The target is an AB hydrolase-1 domain-containing protein from an unclassified Mesotoga, and the sequence used here may be just one domain of it.

Target sequence: MKNSVLAVIALLSTSLFAQDVPELYSAPVKKVQVGEIEMAYKVFGKGSPLLMIAGYGSPLESWDPYVVSALSKEFTVIVFDNRGIGRSTTSNATPSIELFAKGAADLVRTIGFEKVSVMG

The binder is a nanobody, which starts as: QVQLQESGGGLVQAGGSLRLSCAASGITGKVVGMAWYRQTPGKQRERIAIILSDGEISYVDSVKGRFTISRDDAKNTMYLQMNSLIPEDTAVYYCNLLLVAGNRPHGFWGRGTQVTVSS

Predicted complex (target, then binder):
């Protein structure tokens, strides 16, 4: 930085960009085809993969952003909208715990993870 | 094994204060955060305050400015100072600890302590 005006602008830009938005909200939404549906998810953090499964009927934003932030320092966190929830689509299939579990497992494999730890 | 023991609950008049304590023992692994939850009958538990291992603190709006979370790392004890209590604060208050061990997250709960605020 060649002068004090440029230094101030750069510092302010960095501060505004980084500080007050939990990554759960700011991370980009990604979508992928999983069988007959399109699943929305977010992936962020560093470490071994951790799949976070929200309660029935709850979108990925229902997690506590401060808990997710803490875990993302220890894990690569995967949060997602299950079928028929939030930004994910649904199908004619009859809802069941087995169908939701298969969708979560298929999501993980499709986005390139072989084994994950699970939290729900 | 991890055990959490809450204390400090009880009956208090509106406008009064209480201090809750949560003593943690048997910790094996990396503590990433501790939190206070509360629950009224028929409702889901609500996380009202959290303190992360790096010292970051957050409150829900309904308690911000009235409640203060803190911890004493030497005693492995977390506190909740509850000021300006109102009848809507009546609930069972639970301590929660989140840690990482064996490359997995683990959550632990205390048994809860009743807080009753009378008008």
């Amino acid at each position: 930085m060649k002068n004090s005006v440029l230094a101030v602008i750069a510092l302010l830009s960095t501060s505004l960009f980084a500080q007050d938005v939990p990554e759960l909200y700011s991370a980009p939404v990604k979508k992928v085809q999983v069988g007959e549906i399109e699943m929305a998810y977010k992936v962020f953090g560093k470490g071994s993969p951790l799949l976070m499964i929200a309660g029935y009927g709850s979108p990925l934003e229902s997690w506590d952003p401060y808990v997710v932030s803490a875990l993302s320092k220890e894990f690569t966190v995967i949060v997602f909208d299950n079928r028929g929830i939030g930004r994910s689509t649904t199908s004619n299939a009859t809802p069941s715990i087995e169908l939701f579990a298969k969708g979560a497992a298929d999501l993980v494999r499709t986005i390139g993870f072989e084994k994950v730890s699970v939290m729900g | 094994q991890v055990q959490l023991q809450e204390s400090g609950g009880g009956l208090v008049q509106a406008g009064g204060s209480l201090r809750l304590s949560c003593a943690a023992s048997g910790i094996t692994g990396k503590v990433v955060g501790m939190a206070w939850y509360r629950q009224t009958p028929g409702k889901q538990r609500e996380r009202i305050a959290i303190i992360l291992s790096d010292g970051e603190i957050s409150y829900v709006d309904s308690v911000k400015g009235r409640f203060t979370i803190s911890r004493d790392d030497a005693k492995n004890t977390m506190y909740l100072q509850m000021n300006s209590l109102i009848p809507e604060d009546t609930a069972v208050y639970y301590c929660n600890l989140l840690l990482v061990a064996g490359n997995r997250p683990h959550g632990f709960w205390g048994r809860g302590t009743q807080v009753t605020v009378s008008s």

The site centers on a helical stretch of the target, where Tyr66, Ala70 and Leu71 offer a largely hydrophobic surface bordered by the charges of Asp64, Lys73 and Glu74. Next to it lie Phe75 and Ser48 in loops, and Leu50 and Met119 in strands. Residues are numbered sequentially along each chain, not by an antibody scheme.

Every structure and binding effect described here is inferred by computation, and none has been observed in an experiment. Each trial mutates the best design so far, called the incumbent, and is compared with it.

## S58N in CDR2

What happens when the binder's Ser58 becomes asparagine? S58N is predicted to boost binding. Serine rests against the target's Tyr66, and asparagine keeps that contact while adding a hydrogen bond to the same residue. The longer amide probably reaches a partner that the short hydroxyl cannot. The mutation is carried forward.

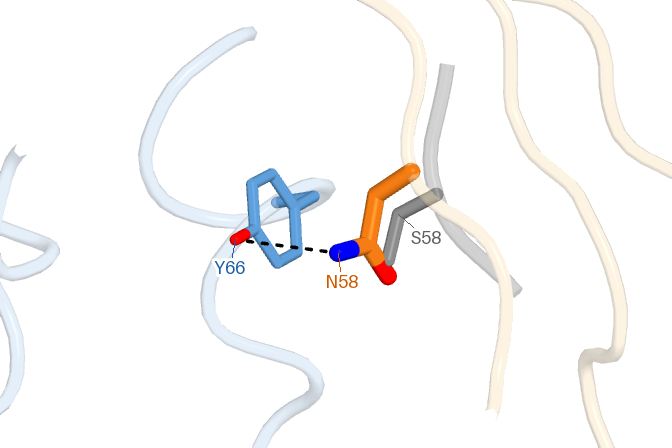
S58N beside the target's Tyr66, with the old side chain in gray, the new one in orange and target residues in blue. Dashes in these pictures mark polar contacts in a single prediction; only those that persist from model to model count as bonds in the text.

## L98R in CDR3

Can arginine stand in for the binder's Leu98? L98R is predicted to diminish binding sharply. Leucine lies against the target's Leu71, whereas arginine meets Val67 instead. Elsewhere, the binder's Leu52 gains contact with Tyr66, but its Val32 loses Glu74. Giving up a leucine pairing and placing a charge on a hydrophobic surface are both likely costs. Leu98 stays.

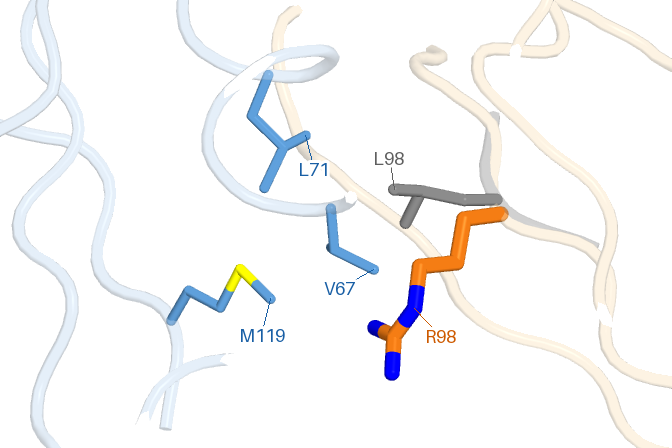
L98R with the target's Val67, Leu71 and Met119.

## V32L in CDR1

What does one more carbon do at binder position 32? The prediction for V32L is a boost in binding. Valine touches the target's Ala70 and Glu74, and leucine keeps both while also reaching Leu71. A backbone hydrogen bond between the binder's Asn103 and the target's Ser117 disappears, but fuller hydrophobic coverage of the helix seems to outweigh it. Leu32 joins Asn58 in the incumbent.

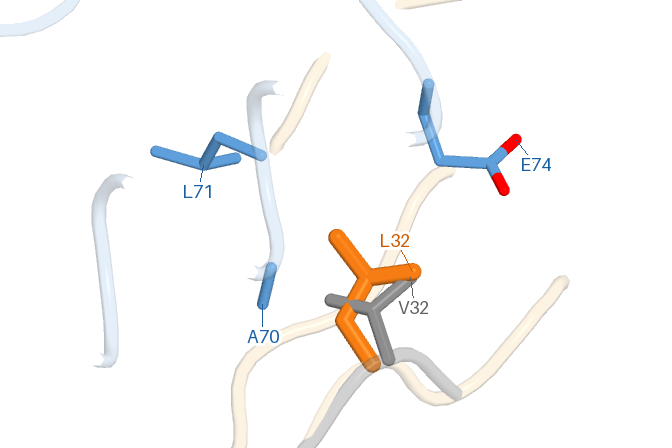
V32L with the target's Ala70, Leu71 and Glu74.

## E56F+N103L in CDR2 and CDR3

How does the binder fare with two polar residues made hydrophobic? E56F+N103L is expected to diminish binding greatly. Phenylalanine at 56 sits against the target's Tyr66, as glutamate does. Leucine at 103 cannot make asparagine's hydrogen bond to Ser48, and only grazes the target's Ser48, Phe75 and Ser117. Either the lost bond or the bulky ring could matter, and this trial cannot separate them. Neither mutation is kept.

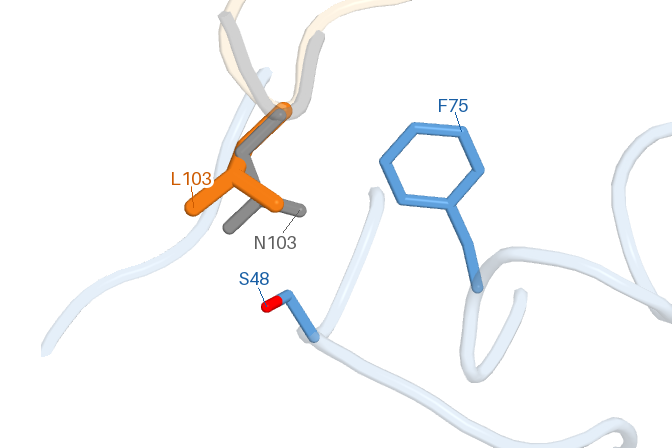
N103L with the target's Ser48 and Phe75.

## P105Y in CDR3

Is there room for tyrosine in place of the binder's Pro105? P105Y is predicted to diminish binding severely. Proline nestles among the target's Leu50, Leu71, Phe75 and Met119. Tyrosine cannot be placed with confidence, so its contacts are unknown. It may be too large for this patch, and the loop also loses proline's constraint on the backbone. The incumbent stands.

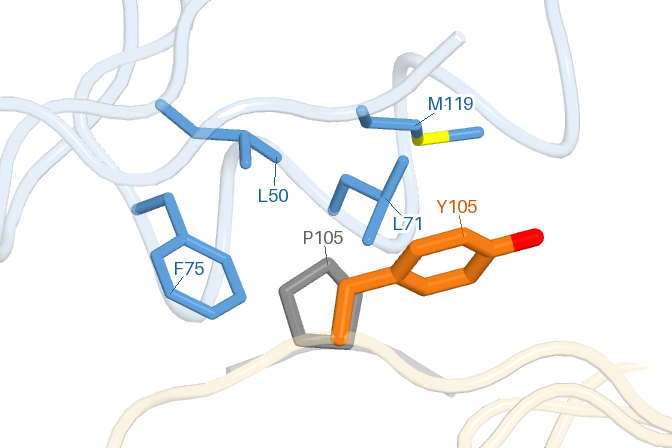
P105Y with the target's Leu50, Leu71, Phe75 and Met119.

## P105T in CDR3

What about threonine, which is much closer to proline in size? With P105T, predicted binding again diminishes steeply. No reliable arrangement emerges to replace proline's fit in the hydrophobic patch. Bulk alone is therefore an unlikely explanation, although threonine also brings a hydroxyl into nonpolar surroundings. Proline is retained.

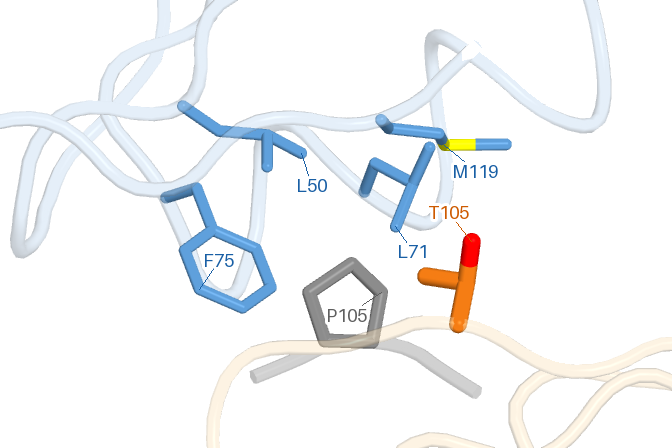
P105T with the target's Leu50, Leu71, Phe75 and Met119.

## P105V in CDR3

Does a small, fully nonpolar side chain serve at binder position 105? P105V, too, is predicted to diminish binding by a wide margin, and its placement is likewise uncertain. Large, polar and hydrophobic replacements all share the loss of the proline ring. That suggests the ring both fits the patch and holds CDR3 in a suitable shape. Pro105 remains.

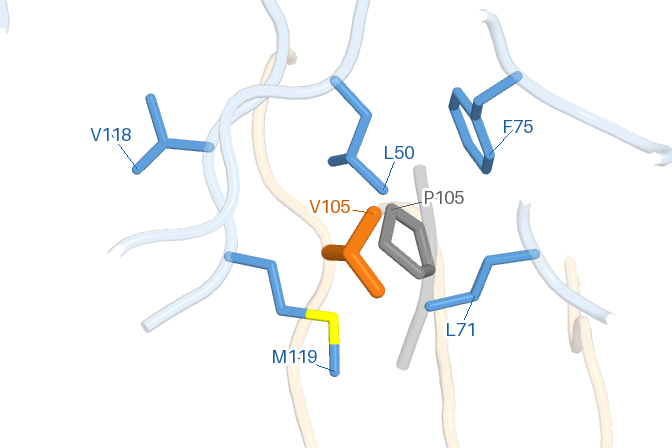
P105V with the target's Leu50, Leu71, Phe75, Val118 and Met119.

## L52R in CDR2

How does arginine compare with the binder's Leu52? L52R is predicted to diminish binding. Leucine covers the target's Ala70, while arginine trades that for a hydrogen bond to Ser69 and brings its positive charge near Lys73. The new bond apparently cannot pay for the lost packing and the likely repulsion. The mutation is dropped.

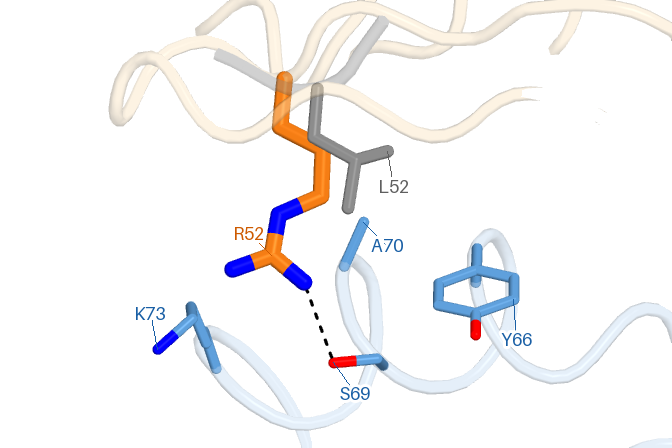
L52R with the target's Tyr66, Ser69, Ala70 and Lys73.

## L98I in CDR3

Are leucine and isoleucine interchangeable at binder position 98? Predicted binding diminishes with L98I, though less than with arginine. The pattern is similar: the side chain leaves the target's Leu71 for Val67, and the binder's Leu52 picks up Tyr66. Isoleucine is just as hydrophobic but branches nearer the backbone, so the shape that reaches Leu71 seems to matter. The incumbent keeps Leu98.

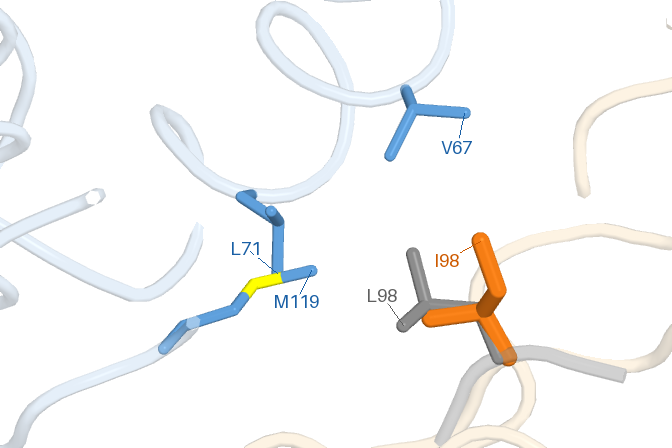
L98I with the target's Val67, Leu71 and Met119.

## G33L+E56I in CDR1 and CDR2

What follows from aliphatic side chains at binder positions 33 and 56? Together, G33L+E56I are predicted to boost binding. Glycine has no stable contact with the target, whereas leucine reaches Val67. Isoleucine preserves glutamate's contact with Tyr66 while removing a charge. Covering Val67 and giving the aromatic ring a nonpolar neighbor are both plausible gains, but neither is tested alone. Both mutations enter the incumbent.

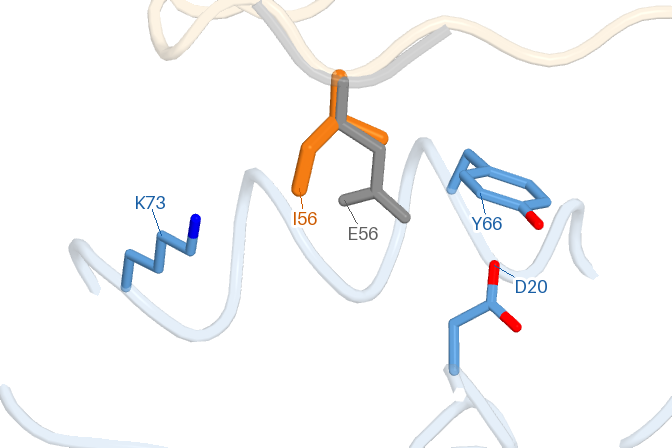
E56I with the target's Asp20, Tyr66 and Lys73.

## L32W in CDR1

How does tryptophan suit binder position 32? L32W is expected to diminish binding substantially. Like leucine, it touches the target's Ala70 and Glu74, but it exchanges Leu71 for Lys73. The binder's Lys30 and Val100 also stop packing against Glu74. The broad ring probably sits toward the charged rim and displaces its neighbors. Leu32 is kept.

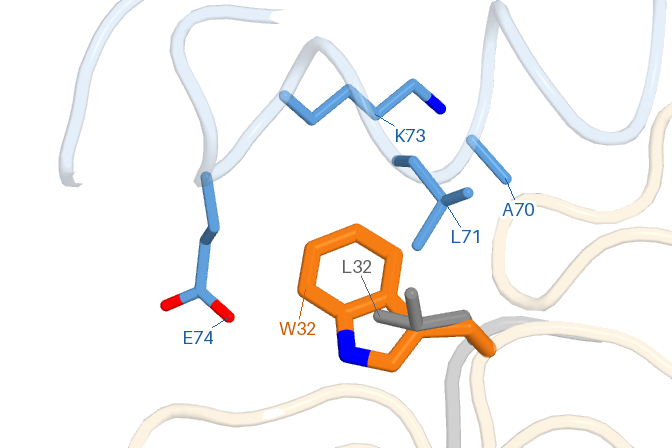
L32W with the target's Ala70, Leu71, Lys73 and Glu74.

## I50T in CDR2

Can threonine do the job of the binder's Ile50? A large drop in binding is predicted for I50T. Isoleucine presses against the target's Tyr66, which the smaller, more polar threonine only brushes. Other binder residues are affected: Leu52 loses Ala70, Ile56 loses Tyr66, and Asn58 loses its hydrogen bond. Framework Arg47 gains packing with Asp64 and Tyr66, apparently too little to compensate. Ile50 seems to seat the whole of CDR2, and it stays.

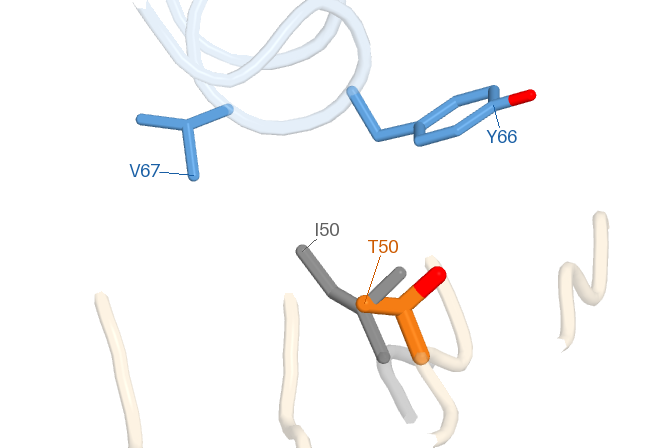
I50T with the target's Tyr66 and Val67.

## L32F+L52I in CDR1 and CDR2

What if two binder leucines become other hydrophobic residues? L32F+L52I is predicted to diminish binding heavily. Phenylalanine retains leucine's contacts with the target's Ala70, Leu71 and Glu74, though the binder's Val100 loses Glu74. Isoleucine at 52 gives up firm contact with Ala70 and merely skims it and Tyr66. Crowding at 32, looseness at 52 or both could be responsible. The incumbent is unchanged.

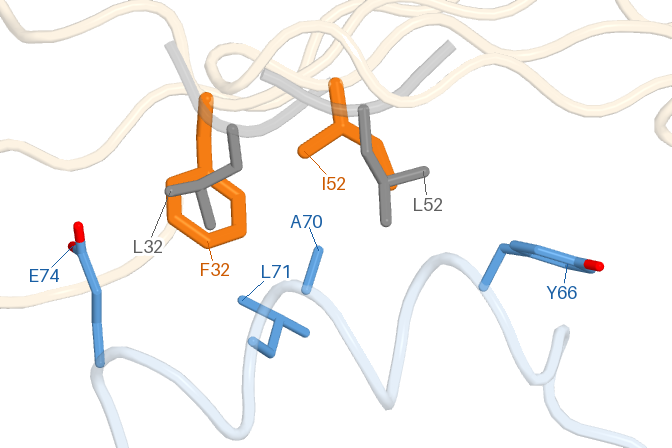
L32F+L52I with the target's Tyr66, Ala70, Leu71 and Glu74.

## N103K in CDR3

What does lysine do in place of the binder's Asn103? N103K leaves predicted binding about the same. The hydrogen bond to the target's Ser48 goes, and lysine makes only glancing contact with Ser48, Phe75 and Ser117. That bond therefore looks dispensable. This hints that its loss alone does not explain E56F+N103L, although leucine differs from lysine and the incumbent has changed since. Asn103 stays.

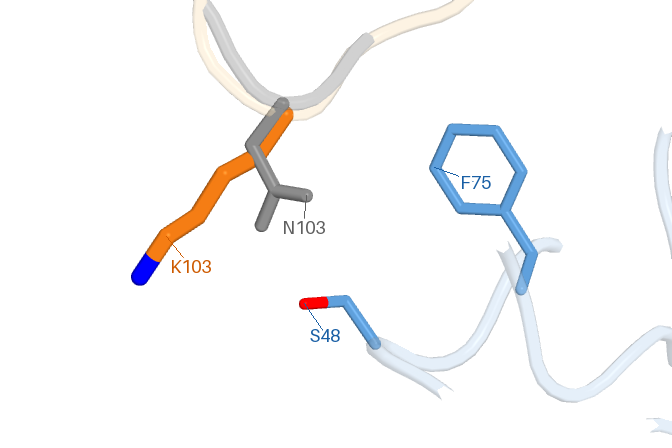
N103K with the target's Ser48 and Phe75.

## H106R in CDR3

Does swapping the binder's His106 for arginine matter? H106R is predicted to have essentially no effect on binding. Neither side chain makes lasting contact with the target, which probably explains why the position tolerates a change despite adjoining Pro105. The mutation is not adopted.

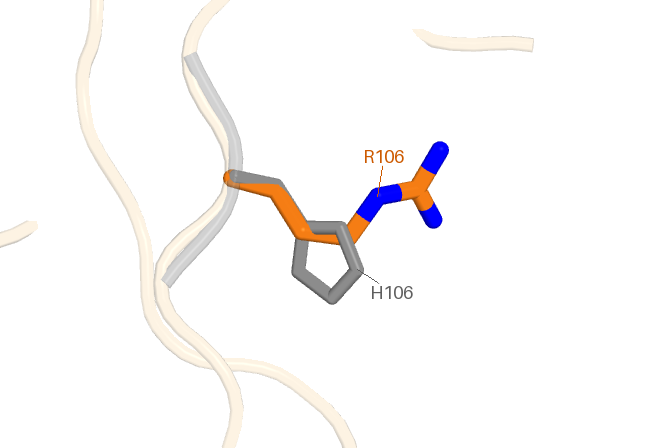
H106R, with no target residue close enough to be drawn.

## L32M+L98H in CDR1 and CDR3

How do methionine and histidine perform at the two binder leucines facing the target's Leu71? Binding is predicted to diminish drastically with L32M+L98H. Methionine keeps Leu71 and Glu74 but loses Ala70. Histidine gives up Leu71 and hardly reaches Val67 and Met119, while the binder's Pro105 loses Leu71 and Met119. The hydrophobic center appears to loosen, though the effect cannot be assigned to either mutation. Both are discarded.

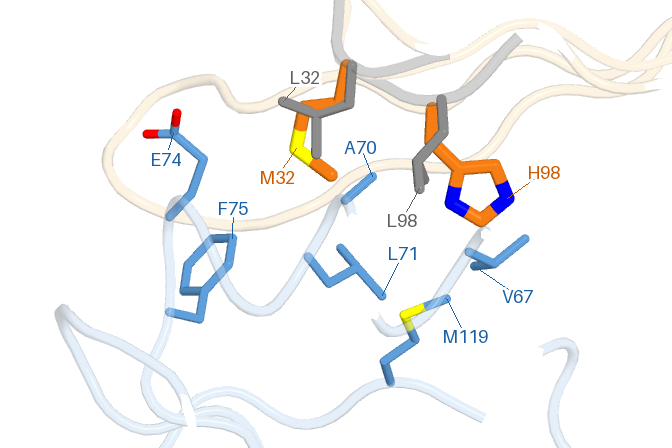
L32M+L98H with the target's Val67, Ala70, Leu71, Glu74, Phe75 and Met119.

## The resulting design

The best design overall carries V32L+G33L+E56I+S58N. It is predicted to bind far better than the starting nanobody, and its interface is modelled with confidence.

Final sequence: QVQLQESGGGLVQAGGSLRLSCAASGITGKVLLMAWYRQTPGKQRERIAIILSDGIINYVDSVKGRFTISRDDAKNTMYLQMNSLIPEDTAVYYCNLLLVAGNRPHGFWGRGTQVTVSS

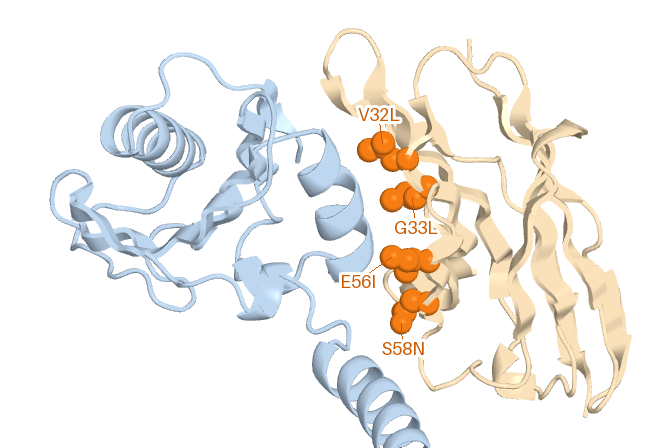
The whole final complex, with the target in pale blue, the binder in pale orange and the side chains that differ from the start as orange spheres.

## What this target wants

The predictions favor closely fitted aliphatic side chains over the target's helix. Leucines at binder positions 32 and 98 meet Leu71, and Leu52 covers Ala70. Pro105 is preferred to every replacement tried in the patch formed by Leu50, Leu71, Phe75 and Met119. At the target's Tyr66, the favored arrangement is binder Ile50 for packing and Asn58 for a hydrogen bond. Leu33 against Val67 and Ile56 against Tyr66 are favored as a pair.

Around the edge, the modelled salt bridges join binder Lys30 to Glu74, Arg47 to Asp64 and Asp54 to Lys73, and Val100 lies against Glu74 and Phe75, though none of these binder residues is mutated here. Positions 103 and 106 each tolerate a basic residue without predicted gain.

The predictions argue against replacing Pro105, putting tryptophan at 32, making 50 smaller and more polar, or placing arginine at 98 or near the target's Lys73 at 52. Even isoleucine is disfavored at 98, so this site appears to need the right shape as well as hydrophobicity.